Designing a nanobody against a sesame Tf2-11 polyprotein

The target is the transposon Tf2-11 polyprotein from Sesamum, possibly just one domain of it.

Target sequence: MVTDPVLALPDMSKPFVVETDASDFALGGVLMQDGHPVAFESRKLKDVERRYSVHEKELLAVVHYLRLWRYYLLGSPFVVKTDNTAVSHFMTQPKLTSRQTRWQELLSEFHFVLEYRAGSSNHVADALSRMRT

The site is mostly helical. It includes a nonpolar patch at L60 and V63, bordered by H64 and R67, and a charge-rich stretch from S98 to E109.

The binder is a 119-residue nanobody, starting from this sequence: EVQLQESGGGLVQAGGSLRLSCAASGRTSSIYAMGWFRQAPGKEREFVAEIILSGGRTYYADSVKGRFTISRDNAKNTVYLQMNSLKPEDTAVYYCAALEDPLSDFEYWGQGTQVTVSS

A model of the two together, with the target as the first chain:
């Protein structure tokens, strides 16, 4: 995990925004408040995860980072910025695998609104570019 | 590691019932969910049922809903698959499986137990 010394301290009385993204080899997330990063984290995909579809990798990122930052996020509404297509695909599938059903259940304890991430601004892409491998 | 041992398979007539058991041993405190999969000759392994150990939530494949029930003994690291109204198409090797990370696929597998349903 890489920490940036310019990160803002979290204020539990204000809403958070979570931004997530996935690549072919890594997951990335940024916890934001008032337009400033509070935390960011990245990790490499496990071998089995690299074989997931693009939509599954994007969804995995959402589930991973909501769980990682659960302490900040439970109990209050927040915003998740991610590829809206991945979440829409997940929500419109006629059948879910057992893994996808578990992911849906994990997400159900959170209260959040999805927003489409604009292609020209992506704090997660910046965080992922800092990975050395 | 987590080790899984299935039991209870056998030969049964169509319309009959069987109860499969799966005992987990080793580092069982780390298990998030346990489940059952099956593989018929010449076919890919398919999901049958899953139980989340915390809270007991269950999930089933459509082909077995209403006929099969997954359950757990809370005092033991054992799950059961009650299979009722069996059909010849239920004939398969049934595998018990477990996972530790709810974000992952099942990672621990038993050796399997044969269920054969005669017409």
């Amino acid at each position: 995990m890489v920490t940036d010394p310019v990160l803002a301290l979290p204020d539990m009385s204000k809403p958070f925004v979570v931004e997530t993204d996935a690549s072919d080899f890594a997951l990335g997330g940024v916890l934001m408040q008032d337009g400033h990063p509070v935390a960011f984290e990245s990790r490499k995909l496990k071998d089995v995860e690299r074989r997931y579809s693009v939509h599954e990798k994007e969804l995995l990122a959402v589930v991973h980072y909501l769980r990682l930052w659960r302490y900040y996020l439970l109990g209050s509404p927040f915003v998740v910025k991610t590829d809206n297509t991945a979440v829409s695909h997940f929500m419109t599938q006629p059948k879910l695998t057992s893994r996808q059903t578990r992911w849906q259940e994990l997400l159900s304890e959170f209260h959040f609104v999805l927003e489409y991430r604009a292609g020209s601004s992506n704090h997660v892409a910046d965080a992922l570019s800092r990975m050395r491998t | 590691e987590v080790q899984l041992q299935e039991s209870g398979g056998g030969l049964v007539q169509a319309g009959g019932s069987l109860r499969l058991s799966c005992a987990a041993s080793g580092r069982t405190s780390s298990i998030y969910a346990m489940g059952w999969f099956r593989q018929a000759p010449g076919k890919e392994r398919e999901f049958v049922a899953e139980i989340i150990l915390s809270g007991g939530r269950t999930y089933y494949a459509d082909s077995v809903k209403g006929r099969f029930t997954i359950s757990r003994d809370n005092a033991k690291n054992t799950v059961y698959l009650q299979m009722n109204s069996l059909k010849p198409e239920d004939t398969a090797v049934y595998y018990c499986a477990a996972l530790e990370d709810p974000l992952s696929d099942f990672e621990y597998w038993g050796q399997g137990t044969q269920v054969t349903v005669s017409s």

Numbering runs sequentially along each chain and follows no antibody scheme. Every structure and every verdict on binding here is a prediction, untested by experiment. Each candidate makes substitutions in the template, the best binder so far, and is compared with it.

1. Q: The binder's Y59, in CDR2, rests against target T101. What does Y59W do? A: Computed binding goes up, and the candidate becomes the template. W59 touches both T101 and R102 of the target, probably because the larger ring covers more of the helix. Binder P102 gains contact with target R67, while binder I52 and D105 lose some packing.

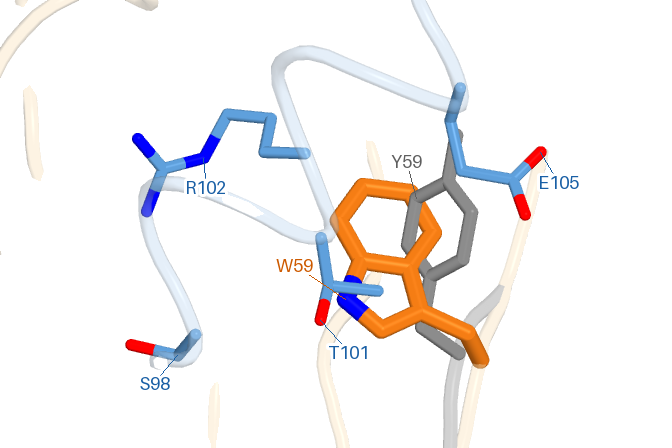
Y59W near target S98, T101, R102 and E105, with the old binder laid onto the new pose; in close-ups the old side chain is gray, the new one orange and the target blue. Only one of the repeated predictions is pictured each time, with dashes for its possible hydrogen bonds; the discussion ignores those that don't recur across predictions.

2. Q: In CDR3, S104 makes a backbone hydrogen bond to target R102, D105 forms a salt bridge with target R99, and F106 grazes R102. How does S104A/D105R/F106I fare? A: Predicted binding is much weaker, and no reliable pose emerges. An arginine facing R99 would turn attraction into repulsion, though the other substitutions may contribute.

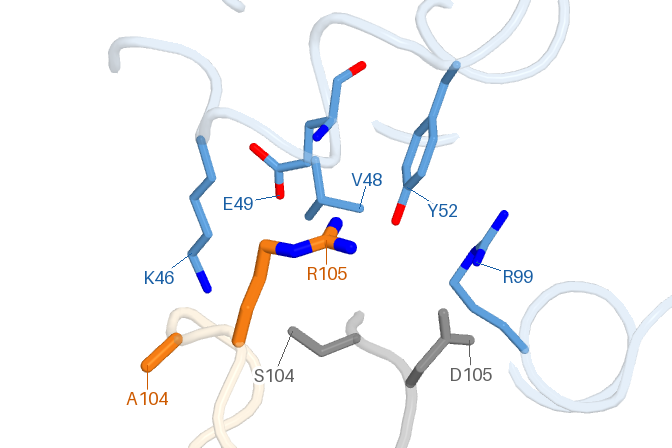
D105R and S104A laid onto the template's pose, with target V48, Y52 and R99.

3. Q: CDR2's R57 pairs with target E105. In CDR3, L99 brushes target R102, and L103 lies against target L60, V63, H64 and R67. What follows from R57H/L99R/L103N? A: The modelled interface deteriorates severely, leaving the binder without a credible placement. Weakening a charge pair, adding positive charge near R102 and putting an amide on a nonpolar patch are all plausible causes.

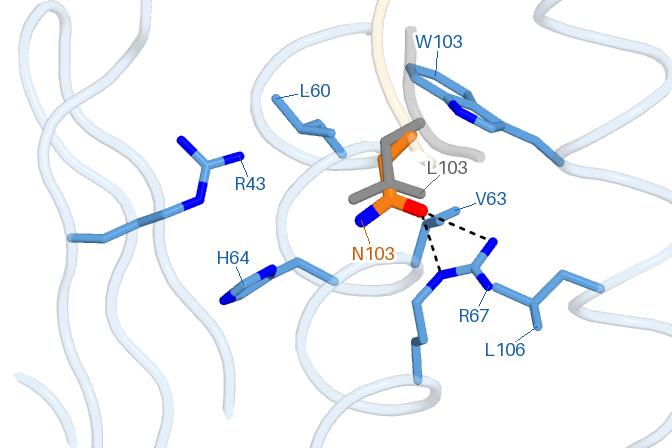
L103N with target L60, V63, H64 and R67.

4. Q: Between the binder's L99 and L103, whose contacts we just met, D101 forms a salt bridge with target K46. What about L99F/D101G/L103S? A: The combination is predicted to be very damaging, and yields no trustworthy complex. Serine would leave much of the L60 patch uncovered and glycine could loosen the loop, but their effects cannot be separated from that of L99F.

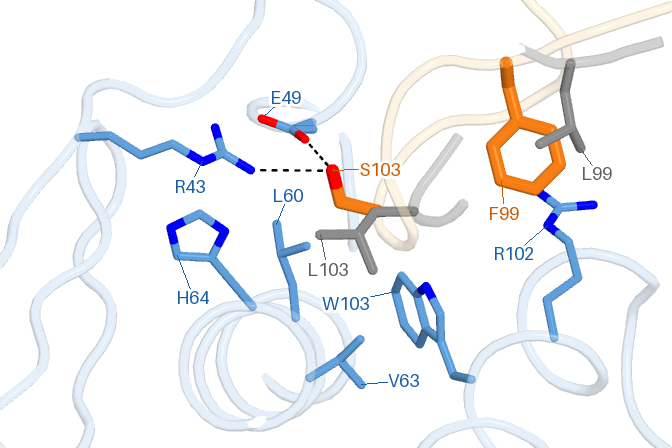
L103S and L99F with target L60, V63, H64 and R102.

5. Q: The binder's S104 holds target R102 through a backbone hydrogen bond. How does S104I compare? A: Predicted binding is stronger, so I104 is carried forward. It keeps that bond and adds contact with target V48, a nonpolar partner that likely suits isoleucine better than serine. Framework F37 now meets target S98. Less favorably, binder L103 loses its backbone bond to target W103, and binder D101 approaches the like charge of target E49.

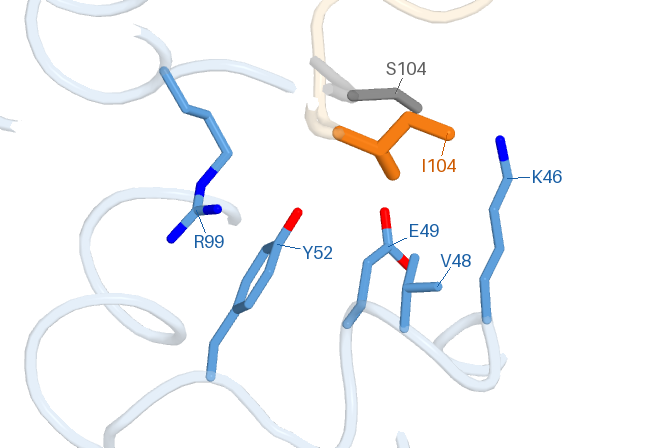
S104I with target K46, V48, E49, Y52 and R99.

6. Q: Binder L103 now covers target L60, V63 and H64 and has a backbone bond to target Y52. Its neighbors I104 and D105 engage target V48 and R99. What does L103Y/I104L/D105F bring? A: Computed binding goes down steeply, with no dependable pose. Phenylalanine cannot keep the salt bridge to R99, which may matter, but this result judges none of the substitutions individually.

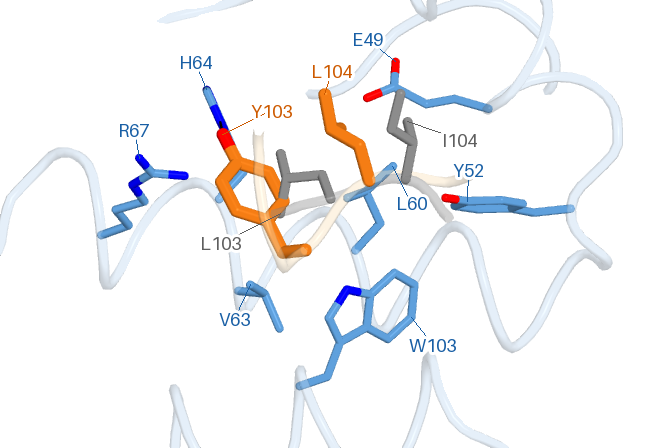
L103Y and I104L with target Y52, L60, V63 and H64.

7. Q: Binder D105 lies against target R99 and pairs with its charge. What happens with D105E? A: Predicted binding is weaker. The salt bridge survives, but binder F37 loses its packing on target S98, as do binder E50 and L99 on target R102. The extra methylene may shift the binder to accommodate the same charge pair.

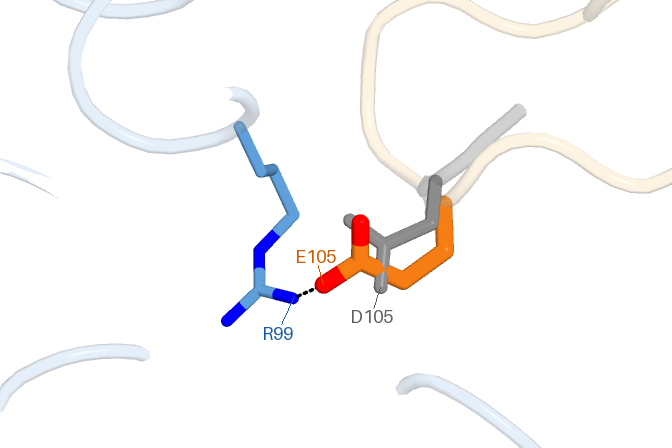
D105E with target R99.

8. Q: Binder L103 sits on target L60, V63 and H64. What is the effect of its isomer, in L103I? A: The modelled interface deteriorates drastically, and no convincing pose is found. Both residues are nonpolar and equally large, so shape is the likely issue: isoleucine branches close to the backbone and may fit this patch poorly.

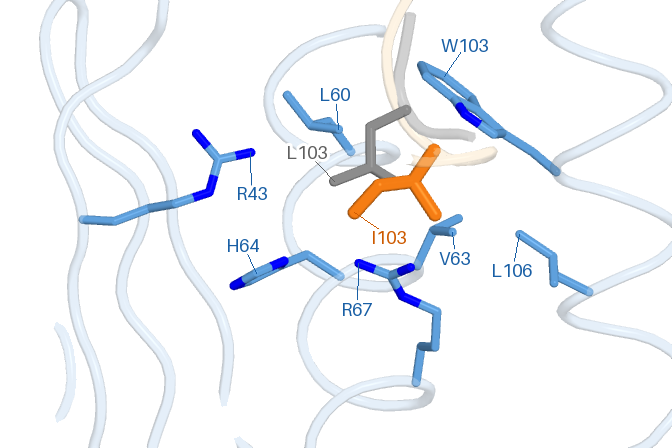
L103I with target L60, V63, H64 and R67.

9. Q: Binder L99 leans on target R102. How does L99Q do? A: It is predicted to be highly damaging, and the complex cannot be modelled with confidence. That one contact hardly explains so large a drop; glutamine may disturb how CDR3 folds.

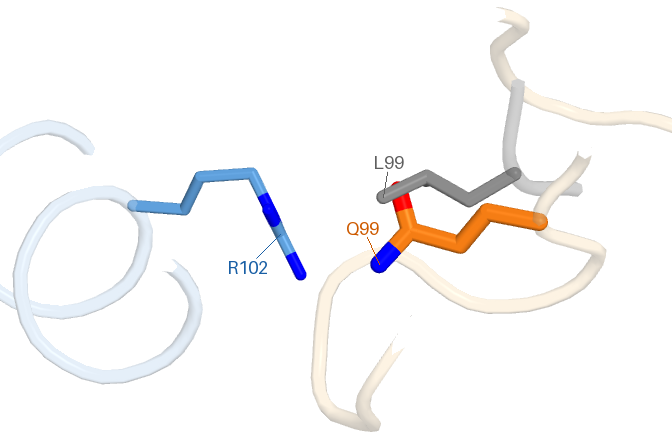
L99Q with target R102.

10. Q: Binder R57 pairs with target E105 and hydrogen-bonds to target S108. Binder P102 touches target R67 and makes backbone bonds to target R102 and W103, while I104 meets target V48. What comes of R57N/P102L/I104S? A: Computed binding goes down sharply, with no reliable pose. The candidate gives up a positive charge, proline's rigidity and the isoleucine adopted earlier, and any of these could be responsible.

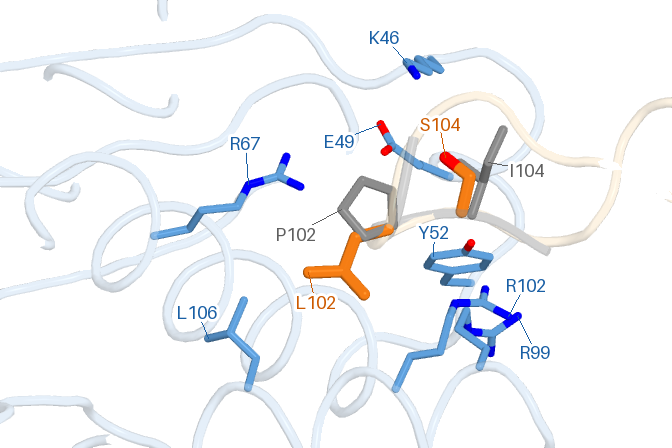
P102L and I104S with target Y52, R67, R99 and R102.

11. Q: In CDR2, E50 lies against target R102 and forms a salt bridge with it. What does E50D do? A: Predicted binding is far weaker, and the binder's placement becomes uncertain. The charge is unchanged, so the shorter aspartate probably cannot reach the arginine properly.

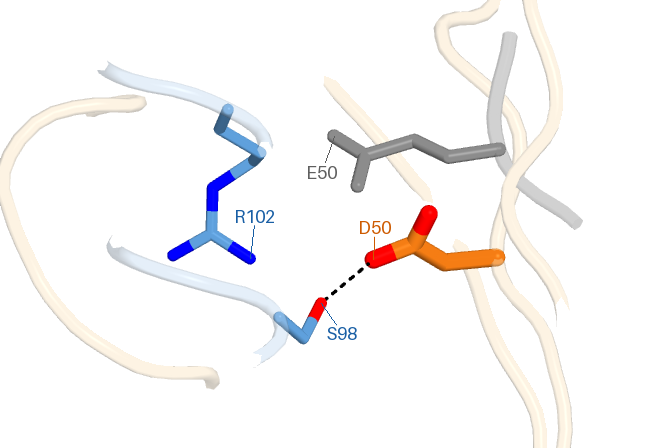
E50D with target S98 and R102.

12. Q: Binder W59 now spans target R102 and E105, D101 sits between target K46 and E49, and P102 touches target R67. How does W59F/D101M/P102T perform? A: The modelled interface deteriorates greatly, leaving no credible pose. A smaller ring or a looser loop could explain this, and the methionine's part is unknown.

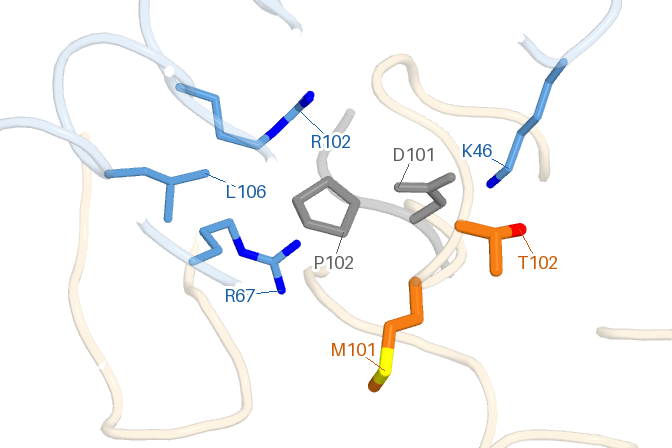
P102T and D101M laid onto the template's pose, with target K46, R67 and R102.

13. Q: Binder L99 contacts target R102, D101 pairs with target K46 but lies near E49, and L103 covers target L60, V63 and H64. What results from L99T/D101S/L103Y? A: The set is predicted to be advantageous and becomes the template. Y103 keeps leucine's contacts, adds packing on target R67, and hydrogen-bonds to H64 and R67. T99 and S101 only skim the target, so both the salt bridge and the like-charge encounter disappear. Tyrosine plausibly suits a nonpolar patch with a polar rim, though the credit belongs to the set. Its presence here also suggests that it was not solely to blame in candidate 6.

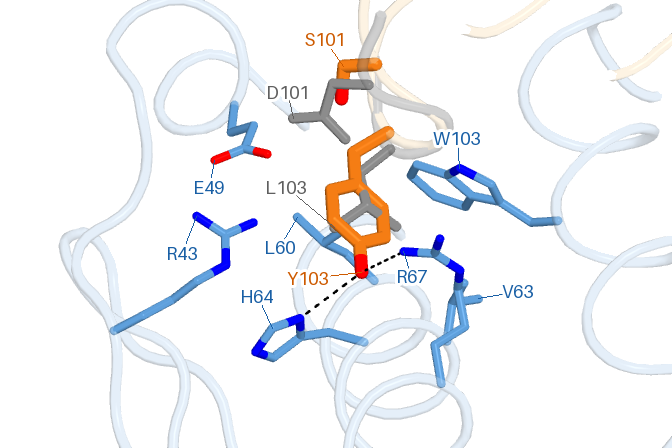
L103Y and D101S with target E49, L60, V63, H64 and R67.

14. Q: Binder W59 lies on target R102 and E105, P102 on target R67, and Y103 across the L60 patch and its rim. What about W59Y/P102I/Y103L? A: Computed binding goes down a long way, with no trustworthy pose. Two substitutions restore earlier residues and the other removes the proline, so the loss may have several sources.

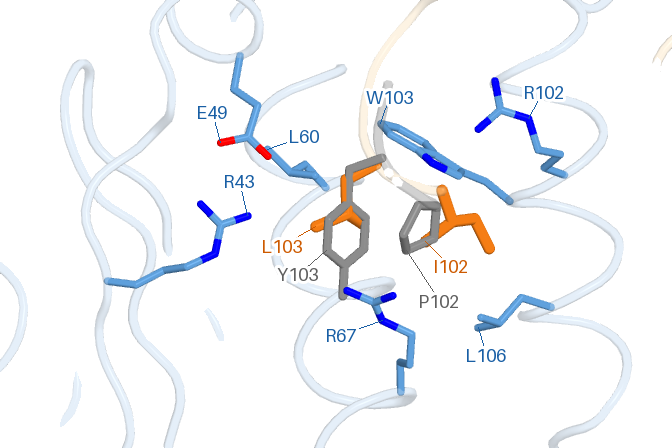
Y103L and P102I with target L60, R67, R102 and W103.

15. Q: With binder W59 still against target R102 and E105, what does W59Y do alone? A: Predicted binding is much weaker. Y59 touches E105 but no longer R102, and binder R57 loses its hydrogen bond to target S108. As in candidate 1, tryptophan's broader face seems better able to reach R102.

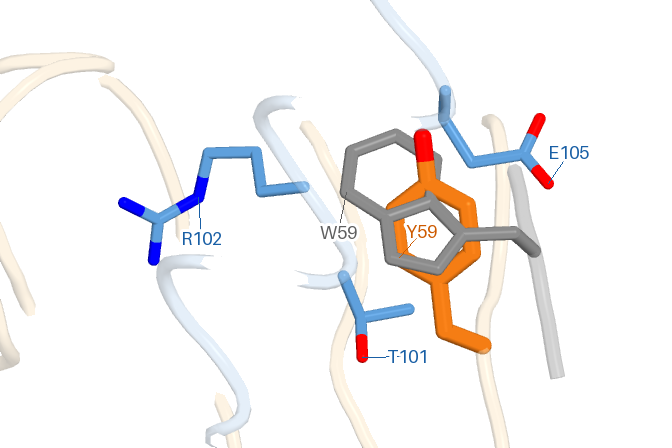
W59Y with target T101, R102 and E105.

16. Q: Binder Y103 covers target L60 and V63 and hydrogen-bonds to H64 and R67. How does Y103I fare? A: It is predicted to be severely damaging, and no dependable complex appears. Isoleucine offers no hydroxyl and, as in candidate 8, its branching probably fits badly.

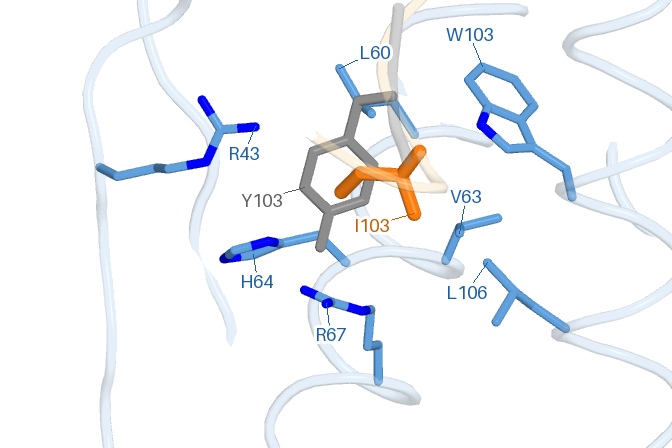
Y103I with target L60, V63, H64 and R67.

17. Q: Binder E50 forms a salt bridge with target R102. What follows from E50Q? A: Computed binding goes down markedly. Q50 hydrogen-bonds to R102 and to the backbone of target S98, and binder Y32, I52 and R57 gain packing. Yet the salt bridge is gone, along with R57's hydrogen bonds to target E105 and S108. Taken with E50D, this suggests that the position needs both charge and length.

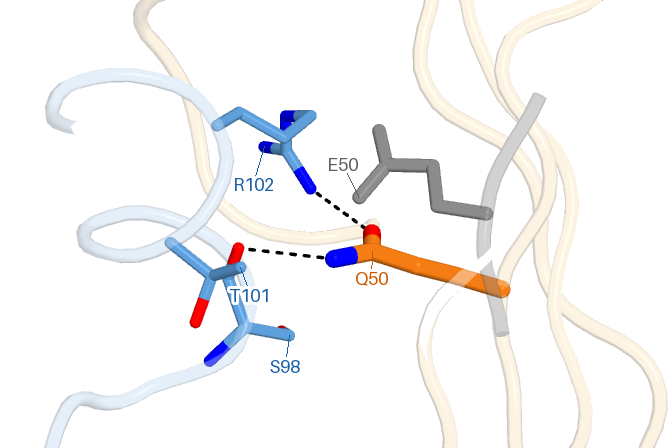
E50Q with target S98, T101 and R102.

18. Q: Binder Y103 touches target L60, V63, H64 and R67. What is the effect of Y103M? A: The modelled interface deteriorates substantially. M103 still lies on L60, V63 and H64 and keeps the backbone bond to target Y52, but loses contact with R67 and the hydrogen bond to H64. This points to tyrosine's reach and hydroxyl as valuable beyond simply covering the patch.

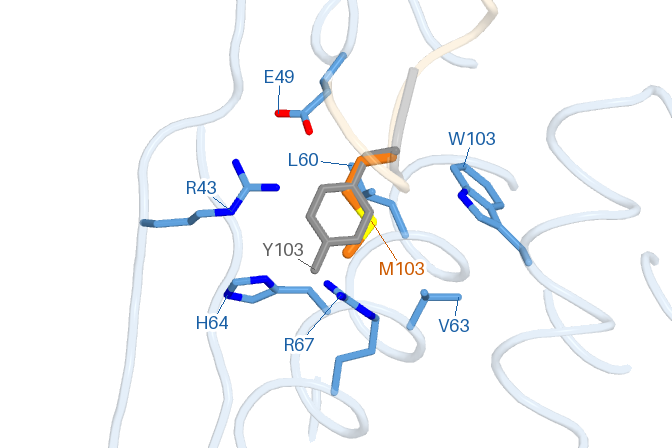
Y103M with target L60, V63, H64 and R67.

The best design is candidate 13, which carries Y59W/L99T/D101S/L103Y/S104I. Its complex is modelled with confidence, and its predicted binding is far stronger than that of the starting nanobody.

Final sequence: EVQLQESGGGLVQAGGSLRLSCAASGRTSSIYAMGWFRQAPGKEREFVAEIILSGGRTWYADSVKGRFTISRDNAKNTVYLQMNSLKPEDTAVYYCAATESPYIDFEYWGQGTQVTVSS

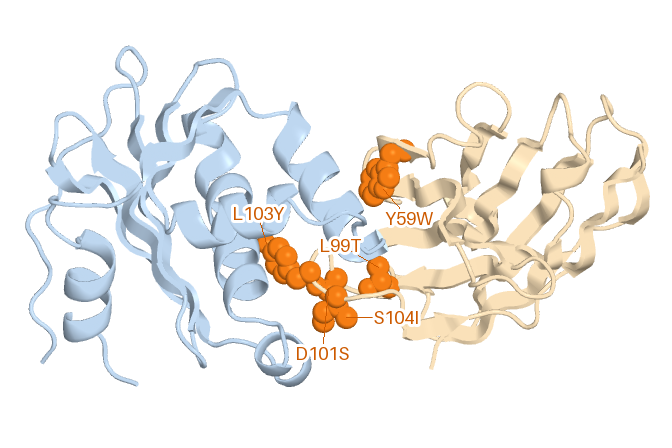
The whole final complex, with the target pale blue, the binder pale orange and side chains that differ from the start as orange spheres.

What does this target want from a binder? The predictions favor surrounding target R102 with a full-length glutamate at binder position 50, a tryptophan at 59, and backbone hydrogen bonds from positions 102 and 104. In CDR3 they favor tyrosine at 103 to cover target L60 and V63 while bonding to H64 and R67, isoleucine at 104 against target V48, and aspartate at 105 opposite target R99.

Binder R57, which pairs with target E105 and E109, and binder P102, against target R67, look worth keeping, although neither was replaced alone. Framework F37 adds contact with target S98. Small polar residues are accommodated at binder 99 and 101, at least alongside Y103, so the salt bridge to target K46 appears dispensable.

The predictions disfavor shortening or neutralizing binder E50, lengthening D105, returning to tyrosine at 59, and placing glutamine at 99 or isoleucine or methionine at 103. On this modelled surface, even conservative substitutions need the right length and shape.